The target was the archaeal prefoldin subunit beta.

Target sequence: MRLLKEGLKITSSEIPPQIQQQIIRMQQLQQSLELLISQRTQLEIQLRETEMALKELEGVKPEDAVYKIVGPLLVKADPSKVKGELEDLKVSIDTRIKTLKRQEERSRQQLEEMREKIQAALQGGVSPAG

Starting nanobody, numbered sequentially along the chain: EVQLVESGGGLVQPGGSLRLSCAASGFSLSSAEYIHWVRRAPGKGEELVARITIRSGSTYYADSVKGRFTISADISKNTAYLQMNSLRVEDTAVYYCARSYGNILIRPVLGGSGHWGQGTLVTVSS

The predicted pose of the binder on its target:
Amino acid sequence: MRLLKEGLKITSSEIPPQIQQQIIRMQQLQQSLELLISQRTQLEIQLRETEMALKELEGVKPEDAVYKIVGPLLVKADPSKVKGELEDLKVSIDTRIKTLKRQEERSRQQLEEMREKIQAALQGGVSPAG
Amino acid sequence: EVQLVESGGGLVQPGGSLRLSCAASGFSLSSAEYIHWVRRAPGKGEELVARITIRSGSTYYADSVKGRFTISADISKNTAYLQMNSLRVEDTAVYYCARSYGNILIRPVLGGSGHWGQGTLVTVSS
């Protein structure tokens, strides 16, 4: 079931060509929104993983070893330097997530507006009652 | 409590095979990003042997074991595995299972933790 059908109940034989073009544009916006959601979801996973790594570093004792994984190598690392790097990464990820959430909301509003306009056009244009 | 426990080590002749297991408890493997096998040979430091990315199933192997070792995970048994074939004397080591988030691996000195197991000894000898 394509997302178009949740807001519209149409057969293709009843769709004027100009409305078909608007449906295609709405589908493109839907695909763009899905990409934004996918990107934000990946960042939220990364944020949680960064937060868990920071939490585990809080329990690190002076005699414990901390490693960075660099390809095939385990490179011994300074726990305080790693903590700083992860804190910076956390802030960067938080910022990107907030930006993507705002873009998602704007795209959702545009998508809903397009659905309403397409539905009205298929019912013969602007409703007499308003 | 969160733990990783390795098993399956032992004495084997060159050319032989062993399967190591890494049983997770206190957390689900599906929540981990990476599971690693790390080994420590006598007189040497830690070497990353294999890694699996749990979500994707993607794998990585050190050149020294590529084509001979296979890492896998069974989410339903909450266990990761290292299948070791065509074993060589140079593969003699204590093998550890470890989990990580991102590219950071923490090895505690005192006992096994949720990050590292206690290890299982593999000895390859005639």

No binding was measured, and every structure and outcome described here is a computed prediction.

## Mutant 1: Arg107Lys

With Arg107Lys in the binder's CDR3, predicted binding remained about level with the starting design, the current lead. The lead could not be placed reliably on the target, so its contacts were unknown. Lys107 formed a backbone hydrogen bond with target Ala65, an interaction that needs no particular side chain.

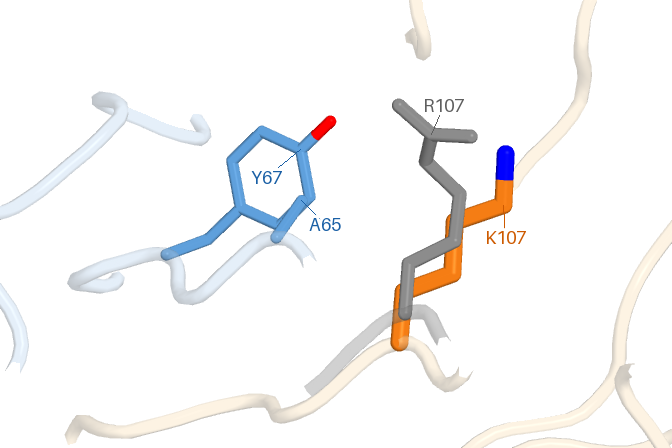
Arg107Lys near target Ala65 and Tyr67, with the old side chain gray, the new one orange and target residues blue. In every panel, a dashed line is a polar contact in that particular model; the discussion ignores those that don't recur across predictions.

## Mutant 2: Ser58Ile and Arg107Leu

When Ser58Ile in CDR2 was combined with Arg107Leu, binding was expected to be comparable to the lead's. Ile58 made no lasting contact, while Leu107 formed the backbone bond to target Ala65 and rested against target Tyr67, without evident net benefit.

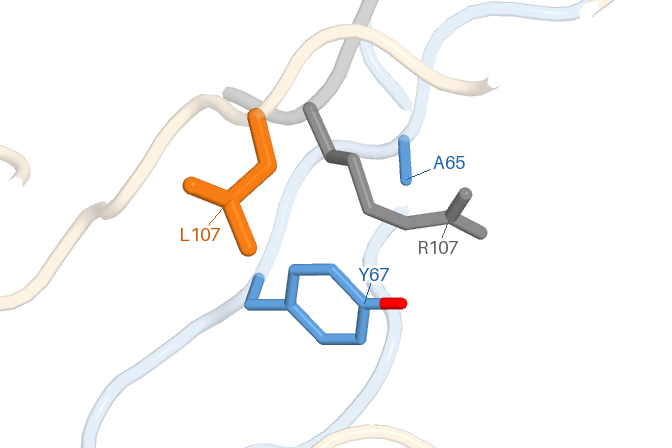
Arg107Leu beside target Ala65 and Tyr67.

## Mutant 3: Ile104Pro

The predicted effect of Ile104Pro, in CDR3, was negative. Neither design had a dependable pose to explain this. Proline lacks an amide hydrogen and restricts the backbone, so it may have hindered an extended loop conformation.

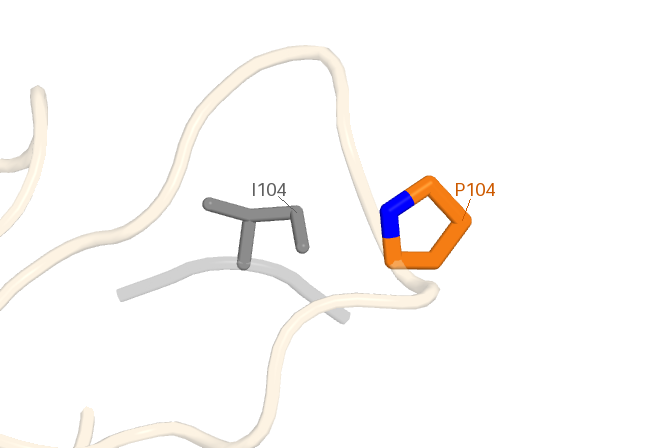
Ile104Pro, with the old binder laid onto the new pose and no target residue close enough to draw.

## Mutant 4: Leu105Thr and Val109Thr

Within CDR3, Leu105Thr and Val109Thr left predicted affinity essentially unaltered. Thr105 paired its backbone with target Tyr67 and lay against that residue and Ile69. Thr109 touched target Glu63 and hydrogen-bonded to its backbone. Threonine suits extended strands, which may explain the tolerance.

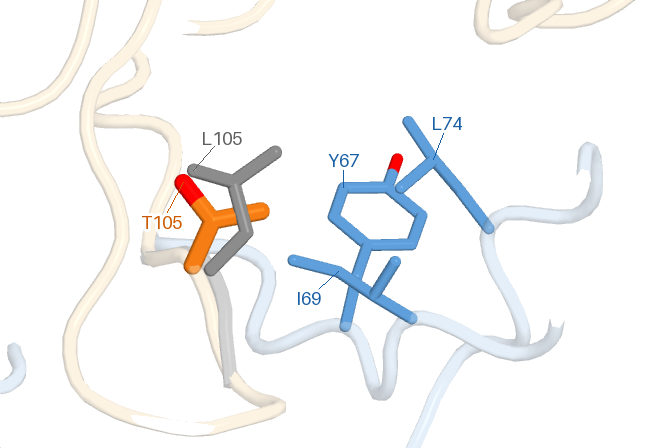
Leu105Thr with target Tyr67, Ile69 and Leu74.

## Mutant 5: Arg55Met and Ser100Val

For Arg55Met in CDR2 with Ser100Val in CDR3, modelled binding stayed close to the lead's. Met55 found no steady partner, and although Val100 made a hydrophobic contact with target Ile69, the pair brought no advantage.

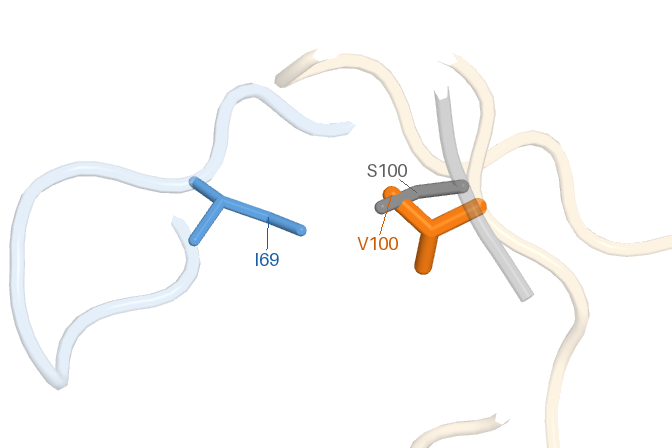
Ser100Val beside target Ile69.

## Mutant 6: Arg55Tyr and Ser100Ala

When the same positions received Arg55Tyr and Ser100Ala, expected binding was again comparable. The binder's placement remained uncertain, so no contacts could be assigned to either residue.

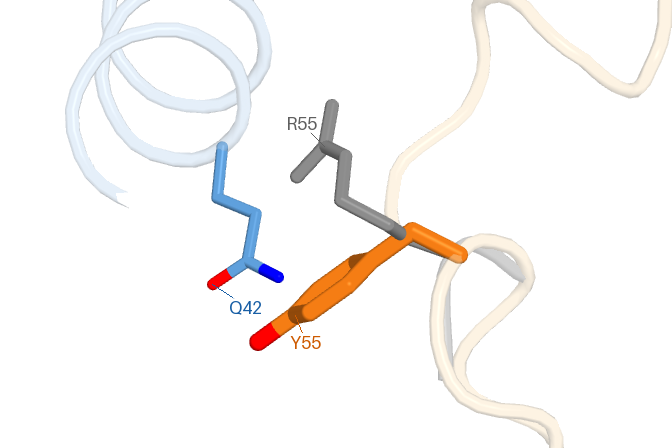
Arg55Tyr near target Gln42, with the old binder laid onto the new pose.

## Mutant 7: Leu105Asp and Pro108Asp

The joint effect of Leu105Asp and Pro108Asp on computed binding was negative, and no reliable pose emerged. Binder position 105 had faced target Tyr67 and Ile69 in mutant 4, where a carboxylate would plausibly be costly to bury, although Asp108 could also have contributed.

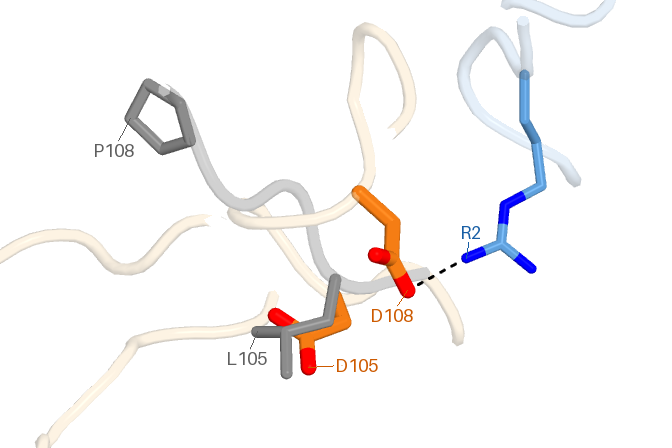
Leu105Asp and Pro108Asp with target Arg2, the old binder superposed on the new pose.

## Mutant 8: Ile104Phe and Arg107Gly

Within CDR3, Ile104Phe and Arg107Gly did not appreciably alter predicted affinity. One enlarged a hydrophobic side chain and the other removed a positive charge, but the pose was too uncertain to interpret either.

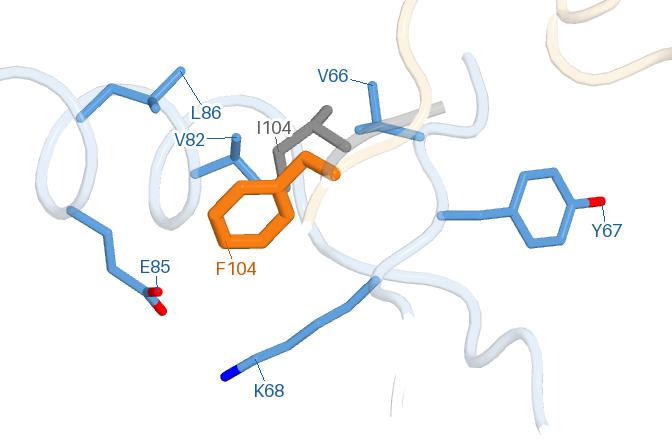
Ile104Phe among target Val66, Tyr67, Lys68, Val82, Glu85 and Leu86.

## Mutant 9: Asn103Asp and Pro108Gly

With Asn103Asp and Pro108Gly, predicted binding persisted at about the lead's level. CDR3 gained a negative charge and backbone freedom, yet still had no well-defined position on the target.

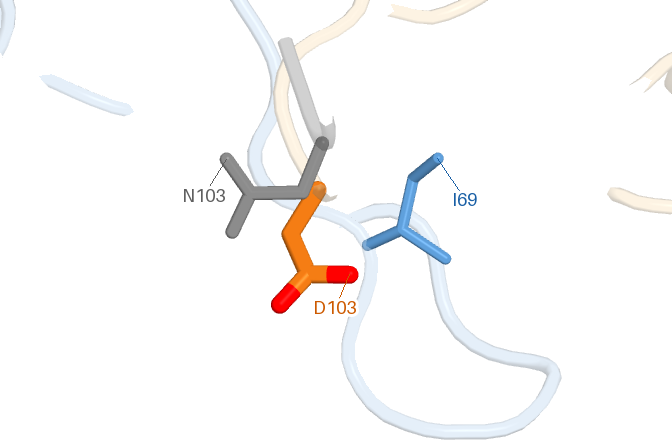
Asn103Asp near target Ile69.

## Mutant 10: Arg55Met and Val109Asn

When Arg55Met accompanied Val109Asn, binding was predicted to be comparable, and the starting design remained the current lead. Met55 again lacked a consistent contact. Asn109 lay against Glu63 in a target loop and made a backbone hydrogen bond to the neighbouring Asp64.

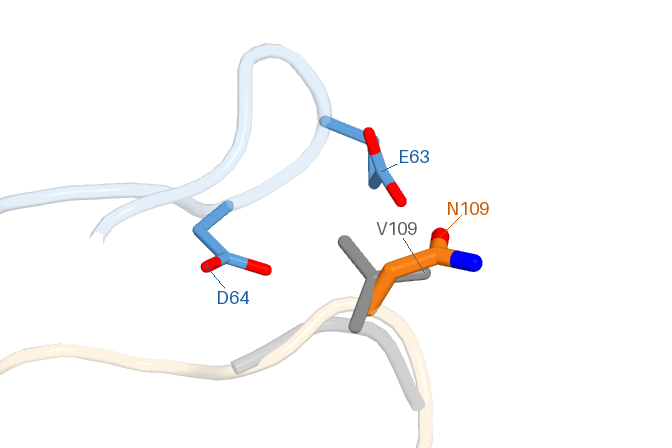
Val109Asn beside target Glu63 and Asp64.

## Mutant 11: Leu110Asp

The effect of Leu110Asp, in CDR3, on predicted binding was positive. The binder now adopted a defined pose, in which Asp110 formed a salt bridge with Lys61 in a target loop. Replacing a hydrophobic side chain with a complementary charge probably helped to anchor this end of CDR3. The mutant became the current lead.

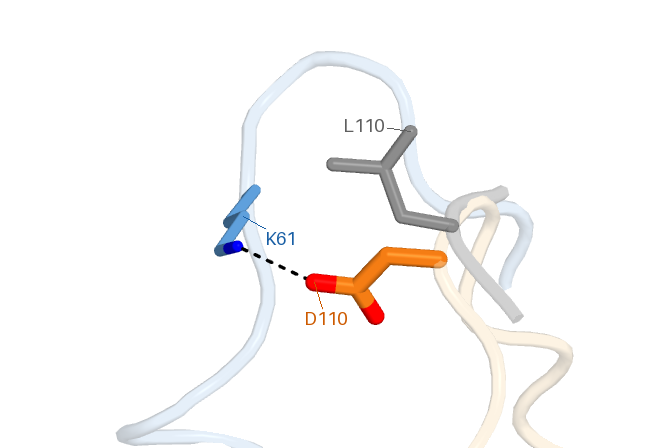
Leu110Asp beside target Lys61.

## Mutant 12: Leu105Trp and Val109Asn

Within the new lead, Leu105Trp and Val109Asn sharply decreased predicted affinity. Leu105 had paired its backbone with target Tyr67 and nestled against target Ile69 and Leu74, while Val109 had touched target Glu63 and made a backbone bond to Asp64. The mutant could no longer be placed with confidence. Because Asn109 had been tolerated in mutant 10, the bulk of tryptophan was the likelier cause, though it was not tested alone.

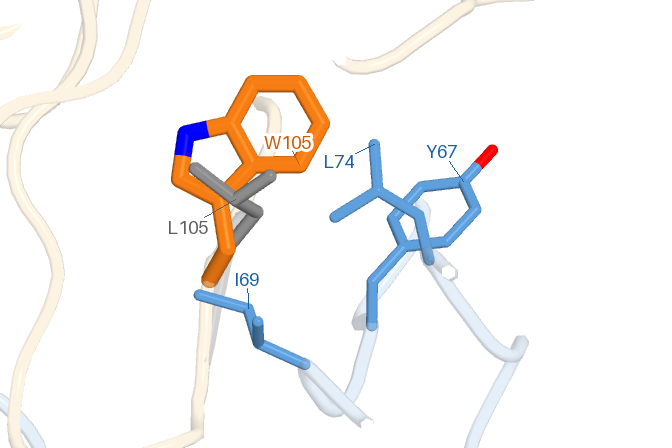
Leu105Trp with target Tyr67, Ile69 and Leu74.

## Mutant 13: Glu33His and Gly102Leu

With Glu33His in CDR1 and Gly102Leu in CDR3, predicted binding improved on the current lead. Glu33 had placed its negative charge against Glu49 of a target helix, whereas His33 hydrogen-bonded to that residue. Gly102 had only grazed target Ile69, but Leu102 lay across Glu49, Thr50 and Ala53 of the helix. Relief of repulsion, added packing or both apparently outweighed the loss of contacts from binder Tyr101 to target Glu49 and from binder Ile104 to target Lys68. Both mutations were carried forward.

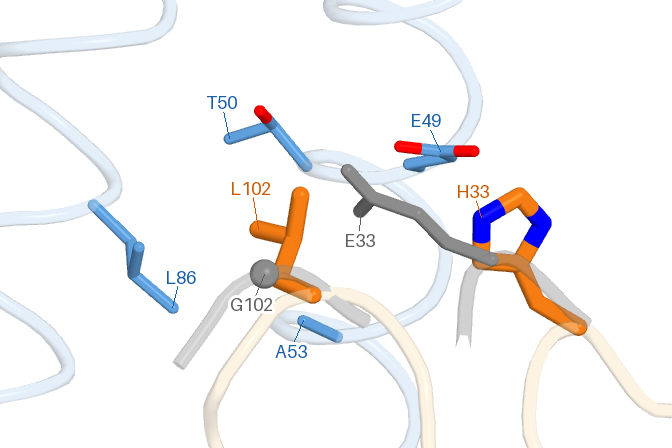
Gly102Leu and Glu33His with target Glu49, Thr50, Ala53 and Leu86.

## Mutant 14: Ser58Thr and Asn103Gly

When Ser58Thr and Asn103Gly were introduced, expected binding was poorer, and neither was kept. The contacts did not explain this, since binder position 58 had no stable partner before or after, and Gly103 retained the backbone bond that Asn103 made with target Ile69. Glycine may have made that pairing costlier by loosening the free loop.

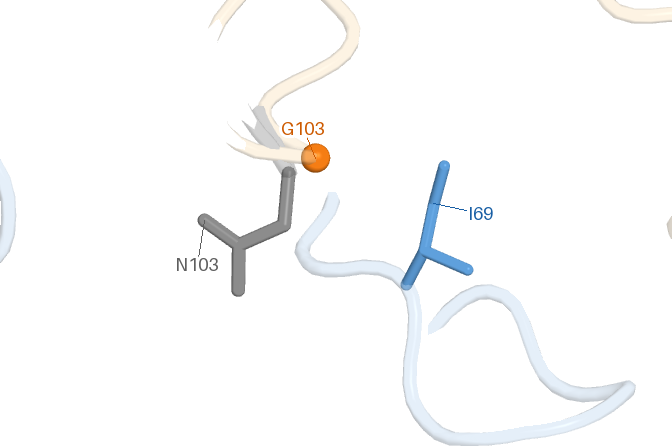
Asn103Gly beside target Ile69.

## Mutant 15: His33Gly and Thr53Tyr

The combined effect of His33Gly in CDR1 and Thr53Tyr in CDR2 on modelled binding was positive. Gly33 gave up the histidine's hydrogen bond and packing with target Glu49, but binder Tyr53 supplied both from a position where threonine had made no steady contact. Framework Leu48 also gained a contact with target Ile69. Removing the histidine may have made room for the tyrosine, although their contributions were not separated. This mutant became the current lead.

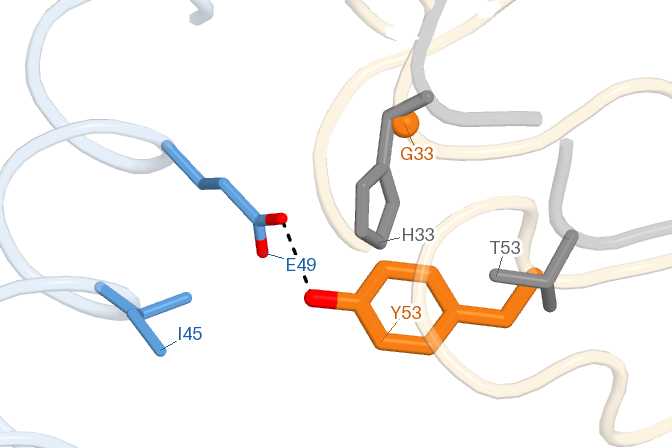
Thr53Tyr and His33Gly with target Ile45 and Glu49.

## Mutant 16: Arg107Trp

Within CDR3, Arg107Trp decreased predicted affinity and was not retained. Trp107 preserved the backbone bond to target Ala65 and added packing against target Tyr67, but binder Leu48 lost its contact with target Ile69. Lysine, leucine and glycine had been tolerated here in the starting background, so the large ring may have shifted the binder's seating.

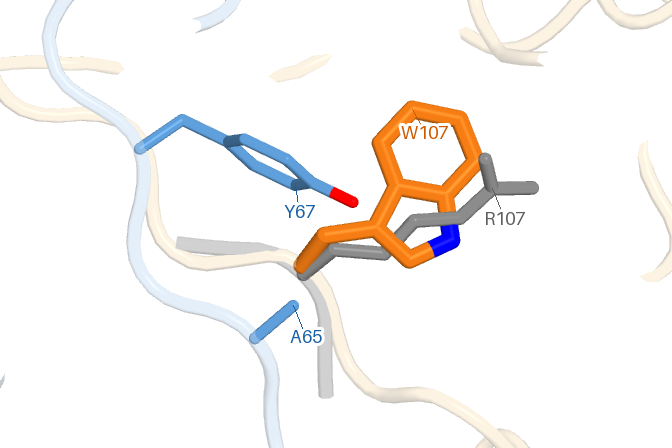
Arg107Trp beside target Ala65 and Tyr67.

## Mutant 17: Pro108Val

With Pro108Val, computed binding deteriorated, and the current lead stood. Val108 pressed against target Asp64, which proline had only brushed, yet the contact between binder Leu48 and target Ile69 was again lost. The branched side chain may have altered the loop's path. Proline was not shown to be essential, as glycine had been tolerated in mutant 9.

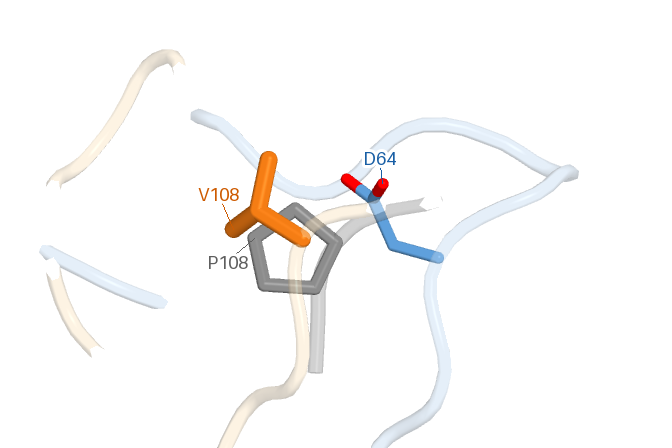
Pro108Val beside target Asp64.

## The final design

The best design overall was mutant 15, which carried Glu33Gly, Thr53Tyr, Gly102Leu and Leu110Asp relative to the start. It was predicted to bind far better than the starting design, and its interface was modelled with moderate confidence.

Final sequence: EVQLVESGGGLVQPGGSLRLSCAASGFSLSSAGYIHWVRRAPGKGEELVARIYIRSGSTYYADSVKGRFTISADISKNTAYLQMNSLRVEDTAVYYCARSYLNILIRPVDGGSGHWGQGTLVTVSS

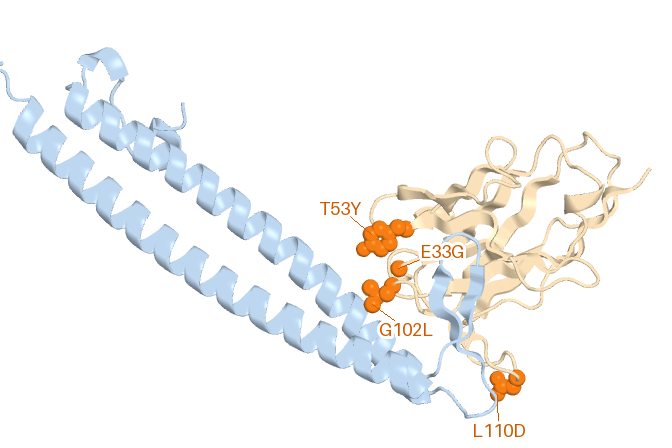
The final complex, with the target pale blue, the binder pale orange and side chains that differ from the start as orange spheres.

The predictions favored an extended CDR3 running along a target strand, with binder Asn103, Leu105 and Arg107 bonded backbone to backbone with target Ile69, Tyr67 and Ala65, respectively. Aliphatic side chains supported this pairing. Binder Leu105, together with His36, Val38 and Leu48, covered the hydrophobic patch of target Ile69, Pro72 and Leu74. Binder Ile104 met target Val82, and binder Ile106 met target Glu56, Leu57 and Val60.

Around this core, the models favored complementary chemistry: an acid at binder position 110 for target Lys61, a neutral hydrogen-bond donor such as binder Tyr53 for target Glu49, and a hydrophobic side chain at binder position 102 against the helix. Binder Arg99, which was never varied, formed a salt bridge with target Glu56.

The predictions argued against proline at binder position 104, tryptophan at 107 and valine at 108, the last two despite added local packing. With less certainty, because the evidence came from paired mutations, they also disfavored an acid facing target Glu49, glycine at binder position 103, and a charged or very bulky replacement for binder Leu105.